# A nanobody against a bacterial four-helix bundle

The surface that the nanobody covered was a largely hydrophobic stretch of helix faces on a bacterial four-helix bundle protein, with a short loop at one edge and the C-terminal end of the chain at another. All the structures and binding outcomes described here were computed, and none was measured.

The target sequence: MDMVVQIYQLSTAFPNSEIYRLTSQITRAASSVPANIAEGHARGTTKIDFAHFLAIAKGSLMETETFLMLAVRLNNLTPEQANPTLSLITEISKMLTSLRYRILNN

The starting nanobody: EVQLAESGGGLVEPGGSLRLSCAASGRISDIVASGWGRQAPGKQRELVATILSVGLTTYVDSVKGRFTISRDNAKNTVYLQMNSLKPEDTAVYYCNADWLANEDYLATSWGQGTQVTVSS

Modelled complex:
């Protein structure tokens, strides 16, 4: 399941007053995750370079999580609406951490 | 020391579908990322889709919703399912893999390419 698509879909429920603040921030953060993964792919130079892009991707993922939790706190989403995407974010975070560890320790 | 062999290209009408295959051999346990790139005439090669060894996938915006990358670990094969093909998808498609070459760097292997032509 593409986390970015879920974030865009969830953001359609945000009131217009949040368009600049929450919608803009959460969609930017979510879109940065796949962008940084792609930047690390097929570079062919150092493990450190690839690991760096994975770390940036994880940072953007955690930023997305924070904004999603804020959306729930502000009553823009219910916990039930957000929980499937929060679970997906957790799984992606584990995958990025595991891959980064493997790259740096092999 | 990872070798890649593509297949599945061809001529197809707009709106049609193709499935590209990329069989990997050699040090396949060292692969950390696989993917597909493409190069149209007179253009630079661009990455199209990535699948990480942990299963995460990414796509360039122009193919999202139409292309799907997947992996069959039993066959050591990565696929690119291409649906709703358009003339602008015409290119030589190359599969690639990043693999752990030594303690300092990743190496990238590329296949020889397979032609995809979308023409009315």
């Amino acid at each position: 399941m593409d986390m970015v698509v879920q974030i865009y879909q969830l953001s359609t429920a945000f009131p217009n007053s949040e368009i600049y603040r929450l919608t803009s921030q959460i969609t930017r953060a979510a879109s940065s995750v796949p962008a940084n993964i792609a930047e690390g792919h097929a570079r062919g130079t150092t493990k450190i370079d690839f690991a760096h892009f994975l770390a940036i991707a994880k940072g953007s993922l955690m930023e997305t999580e924070t904004f999603l939790m804020l959306a729930v706190r502000l009553n823009n989403l219910t916990p039930e609406q957000a929980n499937p995407t929060l679970s997906l974010i957790t799984e992606i975070s584990k995958m990025l951490t595991s891959l980064r560890y493997r790259i740096l320790n092999n | 020391e990872v070798q890649l062999a593509e297949s599945g290209g061809g001529l197809v009408e707009p709106g049609g579908s193709l499935r590209l295959s990329c069989a990997a051999s050699g040090r396949i346990s060292d692969i950390v990322a696989s993917g597909w790139g493409r190069q149209a005439p007179g253009k630079q090669r661009e990455l199209v889709a990535t699948i990480l060894s942990v299963g995460l996938t990414t796509y360039v915006d122009s193919v999202k919703g139409r292309f799907t990358i997947s992996r069959d670990n039993a066959k050591n094969t990565v696929y690119l399912q291409m649906n709703s093909l358009k003339p602008e998808d015409t290119a030589v498609y190359y599969c690639n893999a990043d693999w752990l070459a030594n303690e300092d760097y990743l190496a990238t292997s590329w296949g020889q390419g397979t032609q995809v032509t979308v023409s009315s």

Residues are numbered sequentially along each chain, without an antibody numbering scheme. In the starting model, the binder's CDR2 lay across the target's Pro34, Ile37, Ile92, Met95, Leu96 and Leu99. CDR1 reached the target's Phe50 and Arg102, while CDR3 ran along its loop and Lys47. The target's His41 took hydrogen bonds from the binder's Thr50 and Asn96. Each trial made replacements in the running best, initially this design, and was compared with it.

1. Gly35Asp/Leu106Met was predicted to diminish binding greatly, and the pair was dropped. The binder's Gly35, in CDR1, had only grazed the target's His41, while its Leu106, in CDR3, had rested against the target's Lys47 and Phe50. The variant gave no reliable complex. A charge beside the histidine or a more flexible side chain on the phenylalanine could have been responsible, but the two could not be separated.

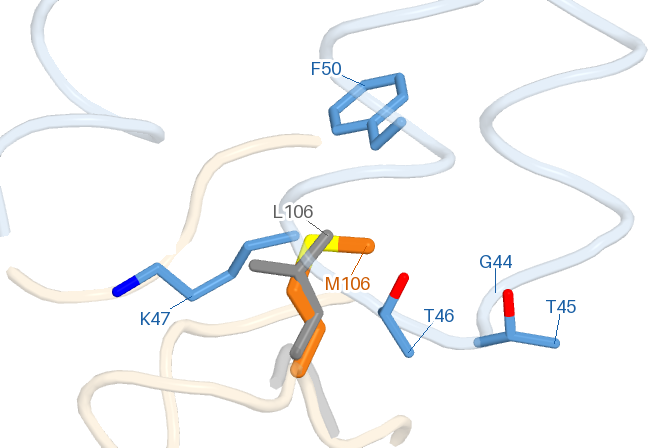
Leu106Met near the target's Thr46, Lys47 and Phe50, with the old side chain gray, the new one orange and target residues blue, as in all the close-ups. Here and below, any dashes link polar atoms that lie close in one sampled model; the text counts only contacts that most of the models share.

2. With Leu56Tyr, the nanobody was predicted to bind far more weakly, so the starting design stayed. This CDR2 leucine had packed against the target's Ile92, Met95 and Leu96, and the variant could not be placed with confidence. The larger, rigid ring may have been hard to accommodate among the residues then surrounding it.

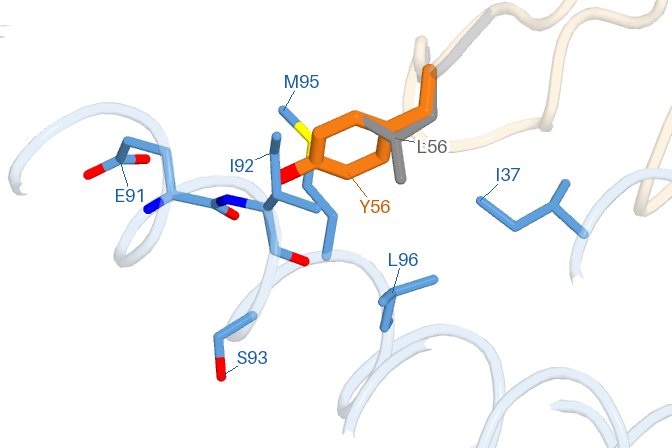
Leu56Tyr laid onto the earlier design's pose, near the target's Ile92, Met95 and Leu96.

3. Gly35Tyr was predicted to diminish binding and was not kept. The tyrosine packed on the target's His41, which glycine had hardly reached, and the binder's Val32 picked up the target's Ile103. However, the binder's Ile31 lost its backbone hydrogen bond to the target's Arg102, and framework Leu47 came away from the target's His41 and Ala42. The ring seemed to make its contact by displacing others.

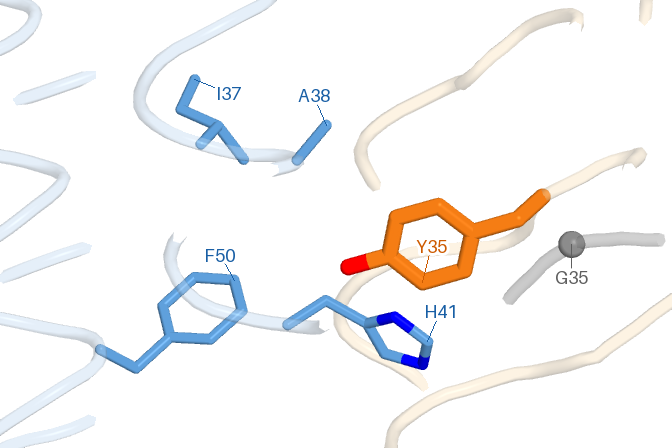
Gly35Tyr with the target's Ile37, Ala38, His41 and Phe50.

4. Leu56Tyr/Thr58Val was predicted to boost binding and became the running best. The binder's Tyr56 kept the target's Ile92 and gained Ile37, giving up Met95 and Leu96. Val58 covered the target's Pro34 and Ile37 as threonine had, and the binder's Leu100 gained the target's Ile103. Since the tyrosine alone had fared so badly in trial 2, the valine made the difference in its presence. Exchanging a hydroxyl for a methyl plausibly suited this nonpolar patch and let the ring settle alongside, although valine was never tested by itself.

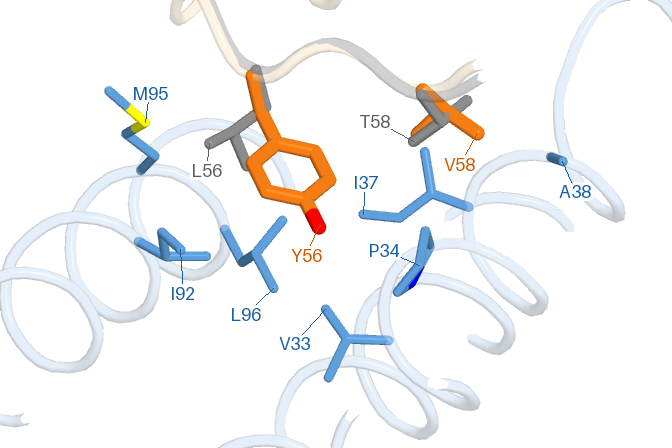
Leu56Tyr/Thr58Val with the target's Pro34, Ile37, Ile92, Met95 and Leu96.

5. A large drop in predicted binding followed Gly35Asn, which was discarded. No dependable pose remained to show what the amide did near the target's His41. Every variant with a side chain at binder position 35 had lost ground, suggesting that glycine left useful room there. Size was not the whole story, since tyrosine had cost less than asparagine, perhaps because it offered some packing in return.

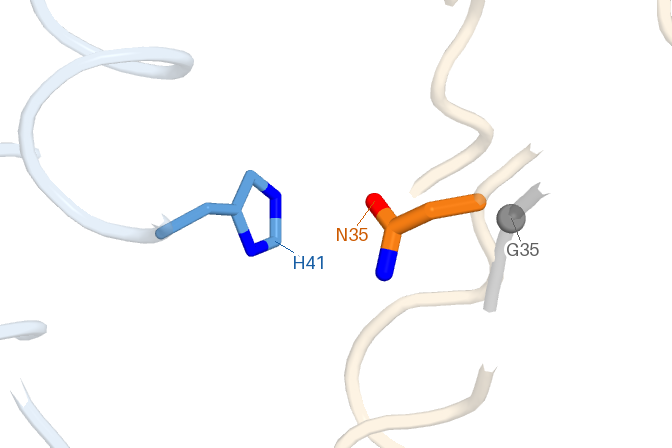
Gly35Asn beside the target's His41.

6. The Val54Phe variant was predicted to bind more weakly, and valine was retained. In CDR2 it had packed on the target's Met95 and Leu99, and phenylalanine kept both while adding Leu96. The contacts did not explain the loss, though a bulky ring may have fitted this helix face less comfortably than a compact branched side chain.

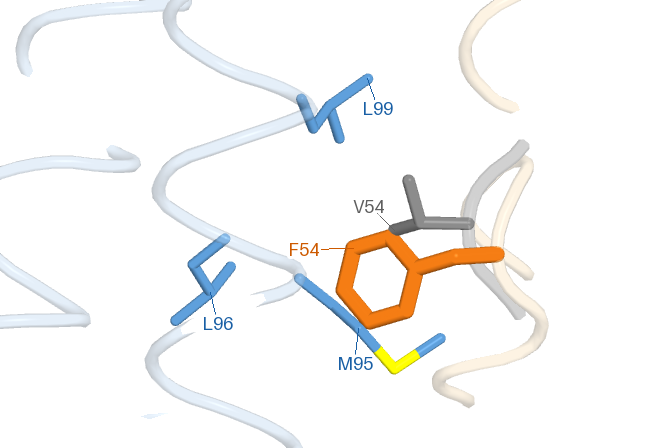
Val54Phe against the target's Met95, Leu96 and Leu99.

7. Ser29Asp/Leu106Gln was predicted to diminish binding sharply and went no further. The binder's Ser29 had used its backbone to bond to the target's Arg102. Its Leu106 had packed on the target's Lys47 and Phe50 and made a main-chain hydrogen bond with Thr45. With no trustworthy pose, the blame could not be divided, although both variants lacking this leucine had done poorly, consistent with a need for its shape and nonpolar surface.

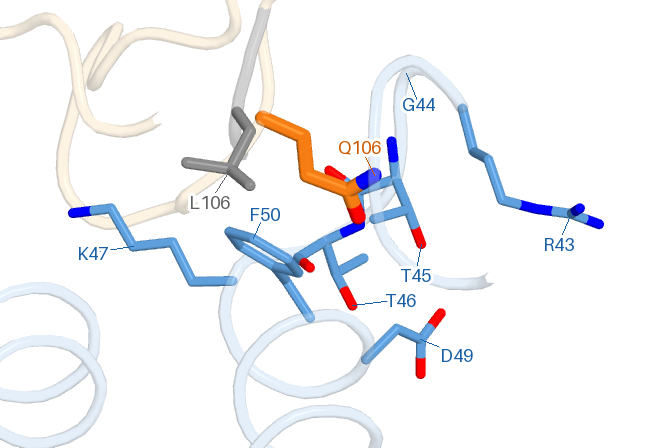
Leu106Gln laid onto the earlier design's pose, near the target's Thr45, Lys47 and Phe50.

8. Ile31Ser left the nanobody predicted to bind much more weakly, and it was set aside. The only contact of this CDR1 residue had been a backbone hydrogen bond to the target's Arg102, which serine could in principle make too, yet the complex became uncertain. The isoleucine side chain may instead have supported the shape of CDR1.

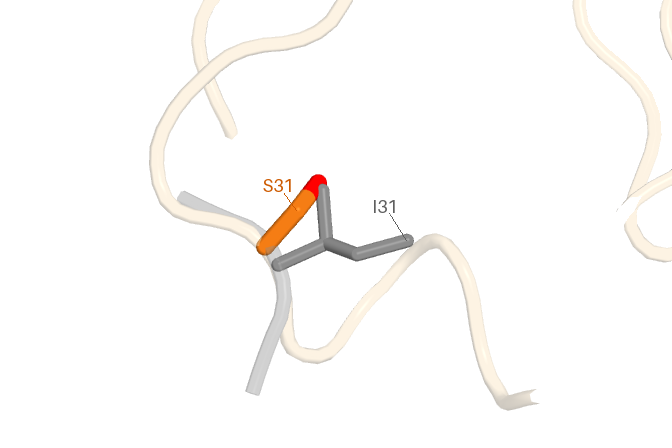
Ile31Ser laid onto the earlier design's pose, with no target residue close enough to be drawn.

9. For Asn96Asp, the prediction was again much weaker binding, and the running best stood. The binder's Asn96, at the base of CDR3, had hydrogen-bonded to the target's His41, and the variant had no convincing pose. Aspartate has nearly the same shape but is charged and cannot donate a side-chain hydrogen bond, so the site probably favored a neutral amide.

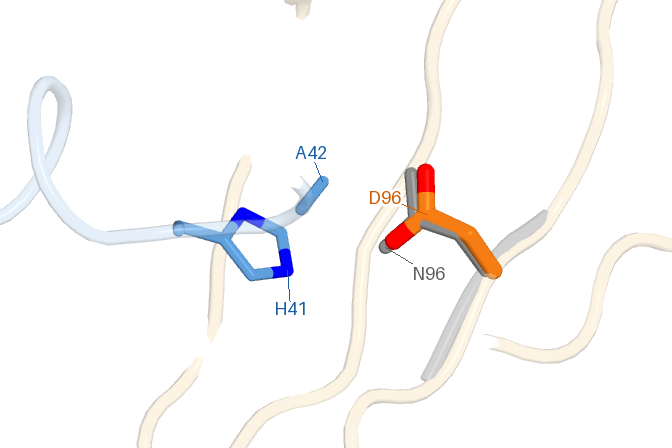
Asn96Asp laid onto the earlier design's pose, beside the target's His41 and Ala42.

10. Val54Thr was predicted to diminish binding severely and was not carried forward. Threonine kept the branching of valine but brought a hydroxyl to the position facing the target's Met95 and Leu99, and no reliable complex emerged. Taken with trial 6, this suggested that the spot needed a small hydrophobic group and tolerated polarity even less than bulk.

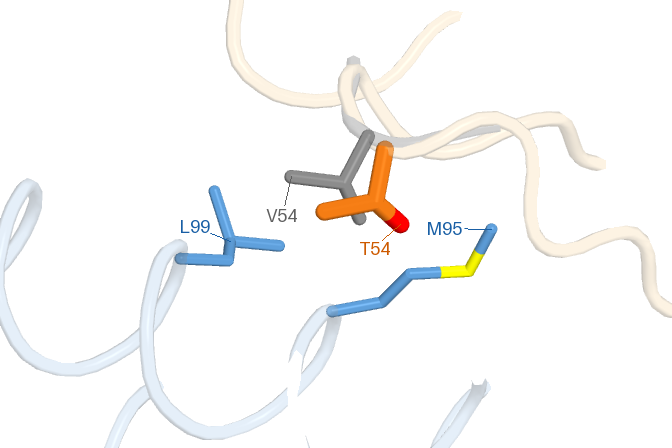
Val54Thr laid onto the earlier design's pose, beside the target's Met95 and Leu99.

11. With Asp98Asn, the design was predicted to bind more tightly, making it the running best. The CDR3 aspartate had packed on the target's His41 and bonded to the backbone of Ala42, whereas asparagine only brushed Gly40, His41 and Gly44. The binder's Ala33 gained the target's Phe50 and its Leu106 gained Gly44 and Thr46, while its Thr108 lost contact with Ala42 and Gly44. Removing a charge near the target's backbone carbonyls may have let the neighboring residues settle better.

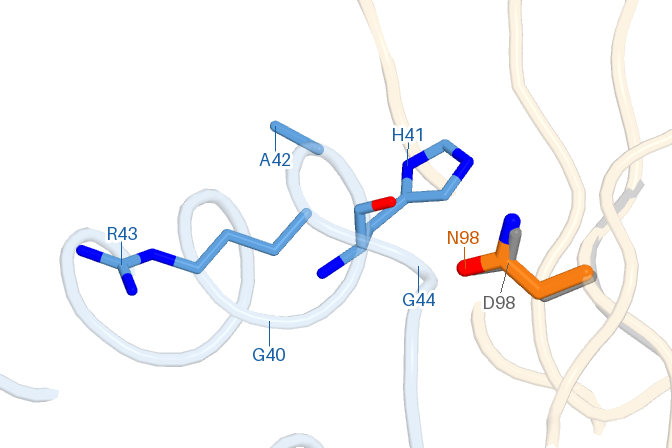
Asp98Asn beside the target's Gly40, His41, Ala42 and Gly44.

12. Tyr105Asn was predicted to boost binding further and was adopted into the running best. The CDR3 tyrosine had leaned on the target's Thr46, while asparagine merely skimmed Thr45, Thr46 and Lys47. No new contact accounted for the gain. A small polar residue may simply have suited this edge of the interface or the shape of the binder's loop.

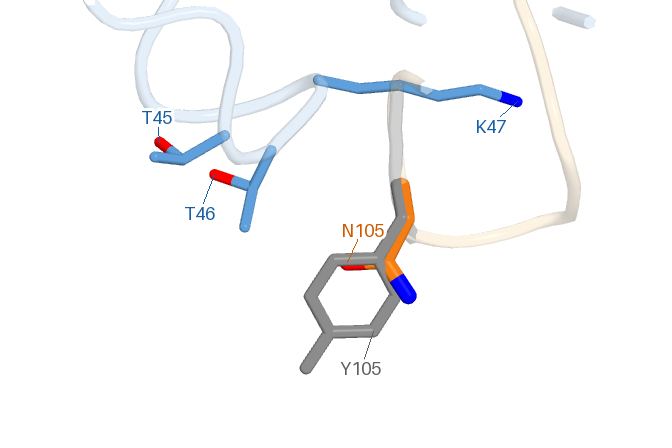
Tyr105Asn near the target's Thr45, Thr46 and Lys47.

13. Predicted binding was essentially unchanged by Ser34Tyr/Glu103Lys, and neither replacement was kept. The binder's Tyr34 made only glancing contact with the target's His41, as serine had. Its Lys103 preserved the backbone hydrogen bond to the target's Lys47. Tolerance of a charge reversal so near a lysine suggested that the main chain mattered most here, unless the two replacements offset each other.

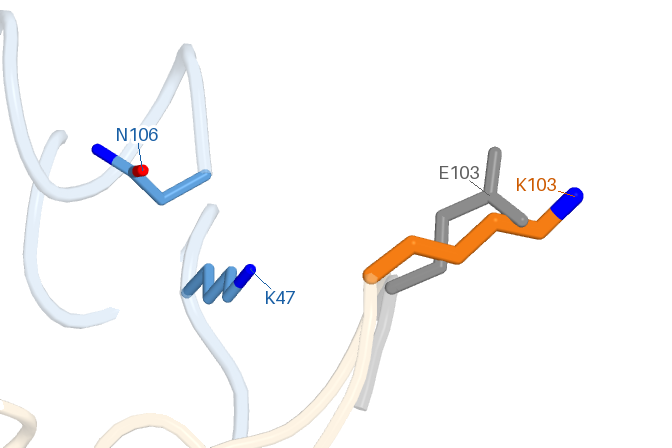
Glu103Lys near the target's Lys47 and Asn106.

14. Leu52Met was predicted to bind far more weakly, so leucine remained. This CDR2 residue had bridged the target's Ile37 and Leu99, and methionine touched both and reached Phe50 as well. The contacts gave no reason for so large a loss. Possibly the branched leucine filled the space better than a longer, flexible chain.

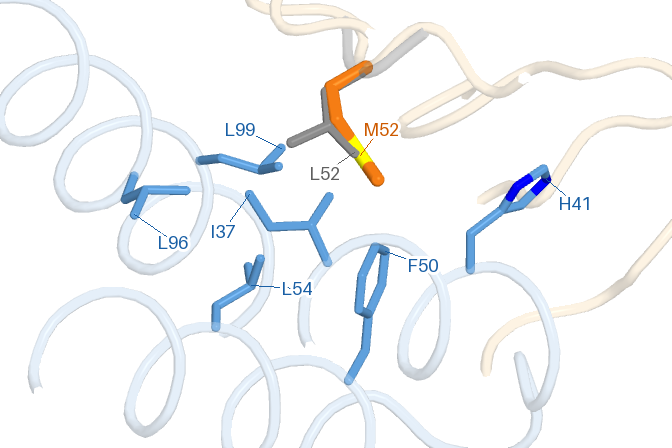
Leu52Met among the target's Ile37, Phe50 and Leu99.

15. Asp30Asn/Tyr56Lys was predicted to diminish binding heavily and was dropped. The binder's Asp30 had been in marginal contact with the target's Arg102, while its Tyr56 by then lay on the target's Pro34, Ile37 and Ile92. The variant could not be docked convincingly. A positive charge on that hydrophobic patch was a likely cost, but losing an acid near the arginine could also have contributed.

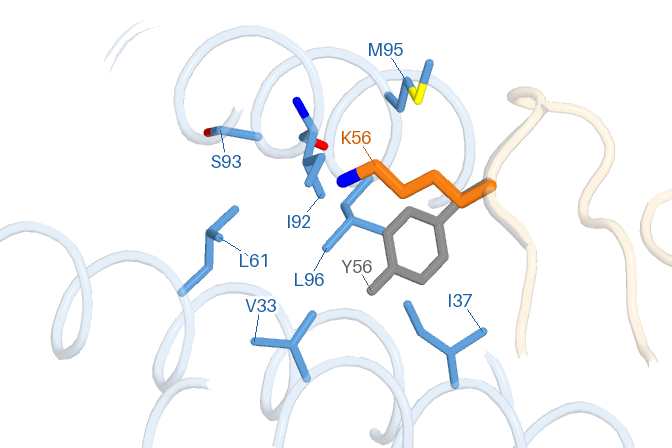
Tyr56Lys laid onto the earlier design's pose, near the target's Ile37, Ile92, Met95 and Leu96.

16. Asp104Thr made little difference to predicted binding, and the running best kept its aspartate. Both residues formed the same main-chain hydrogen bond with the target's Lys47. The acidic side chain at this CDR3 position therefore appeared dispensable.

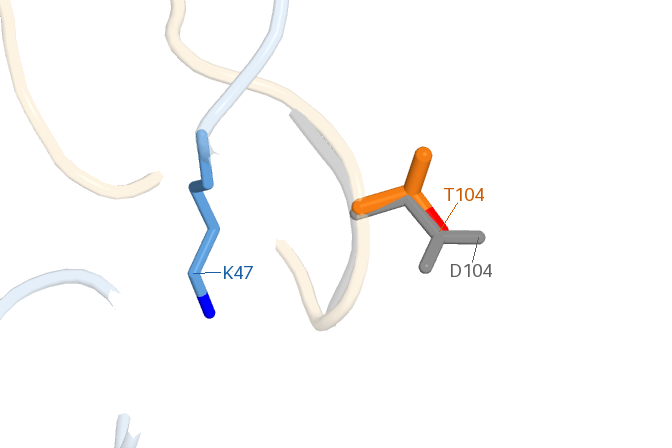
Asp104Thr beside the target's Lys47.

17. The Leu100Arg/Asn102Leu variant was predicted to bind much more weakly and was discarded. The binder's Leu100 had packed against the target's Lys47, Ile103 and Asn106, and the backbone of its Asn102 had bonded to Lys47. The new pose was unreliable. Arginine might have been repelled by the nearby lysine, or losing asparagine might have altered the CDR3 turn, and the trial could not distinguish these.

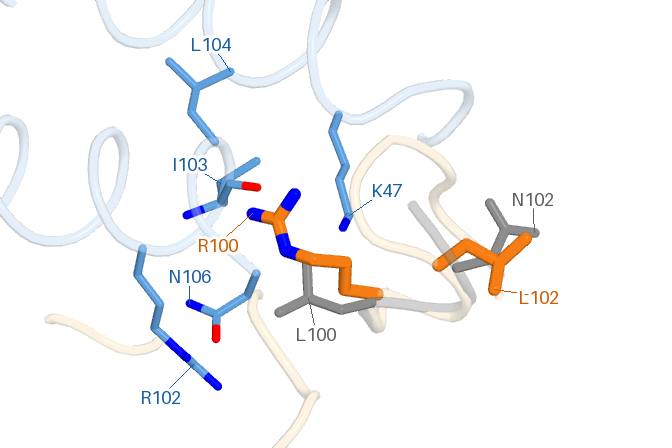
Leu100Arg/Asn102Leu laid onto the earlier design's pose, near the target's Lys47, Arg102, Ile103 and Asn106.

18. Ser34Gly/Thr50Asn brought a steep fall in predicted binding and was not kept. The binder's Asn50 still packed on the target's His41 but lacked the hydrogen bond that threonine had made, and Gly34 had no consistent contact. The binder's Leu47 also left the target's His41 and Ala42, and its Leu106 lost the main-chain bond to Thr45. A loosened hold on the histidine seemed a likely cause, though added flexibility from glycine could not be excluded.

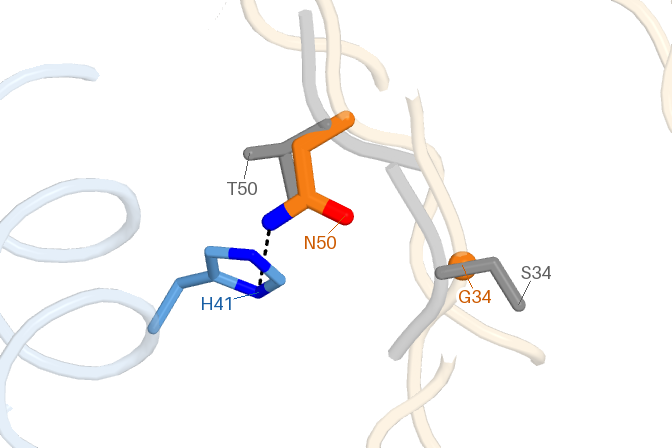
Ser34Gly/Thr50Asn beside the target's His41.

19. Val54Phe/Asp104His was predicted to diminish binding, leaving the running best in place. The binder's Phe54 again added the target's Leu96 to Met95 and Leu99, and His104 kept the main-chain bond to Lys47. The binder's Thr108 regained a hydrogen bond to the backbone of the target's Gly44, but its Asn98 and Leu106 lost theirs to the backbone of His41 and Thr45, respectively. Given trials 6 and 16, phenylalanine was the likelier cause, although histidine was not tested alone.

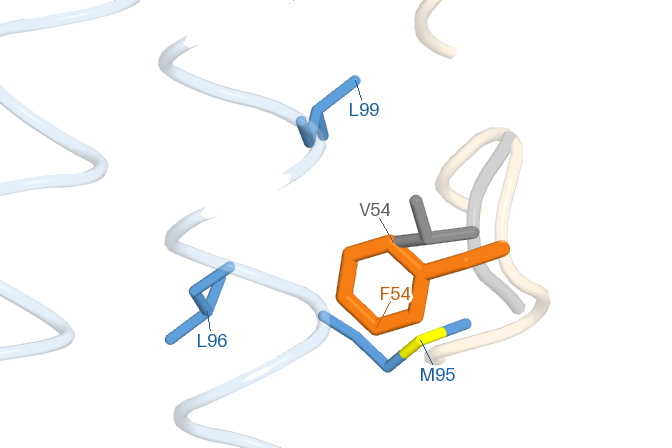
Val54Phe with the target's Met95, Leu96 and Leu99.

The best design overall was the one from trial 12, carrying Leu56Tyr/Thr58Val/Asp98Asn/Tyr105Asn. Its interface was modelled with confidence, and it was predicted to bind far more tightly than the starting nanobody.

Its sequence: EVQLAESGGGLVEPGGSLRLSCAASGRISDIVASGWGRQAPGKQRELVATILSVGYTVYVDSVKGRFTISRDNAKNTVYLQMNSLKPEDTAVYYCNANWLANEDNLATSWGQGTQVTVSS

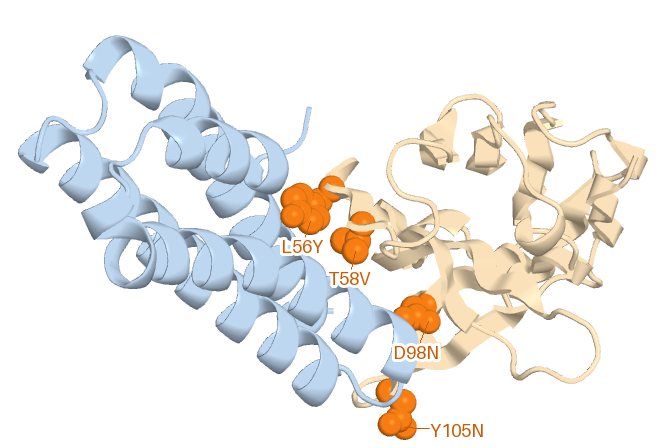
The whole final complex, with the target pale blue, the binder pale orange and the side chains that differ from the start shown as orange spheres.

On the target's hydrophobic helix faces, the predictions favored closely fitted nonpolar side chains from the binder. These were Leu52 between the target's Ile37 and Leu99, Val54 on Met95 and Leu99, and Tyr56 over Pro34, Ile37 and Ile92, the tyrosine only when accompanied by Val58. Around the target's His41, they favored small neutral partners, with the binder's Thr50 and Asn96 bonding to the histidine, Asn98 bonding to its backbone and Gly35 leaving room.

The target's Lys47 and Arg102 were held largely through the binder's main chain, at positions 102 to 104 and at 29 and 31, with Ser53 also bonding to the arginine. Side chains appeared interchangeable at binder positions 103 and 104, but Ile31 did not, and asparagine was preferred to tyrosine at 105. The binder's Leu100 and Leu106, flanking the target's Lys47, looked worth keeping, though they were only ever replaced along with other residues. The predictions argued against acidic groups near the target's His41, polar groups on its hydrophobic patch, and longer or bulkier side chains at binder positions 35, 52 and 54, even where these touched more of the target.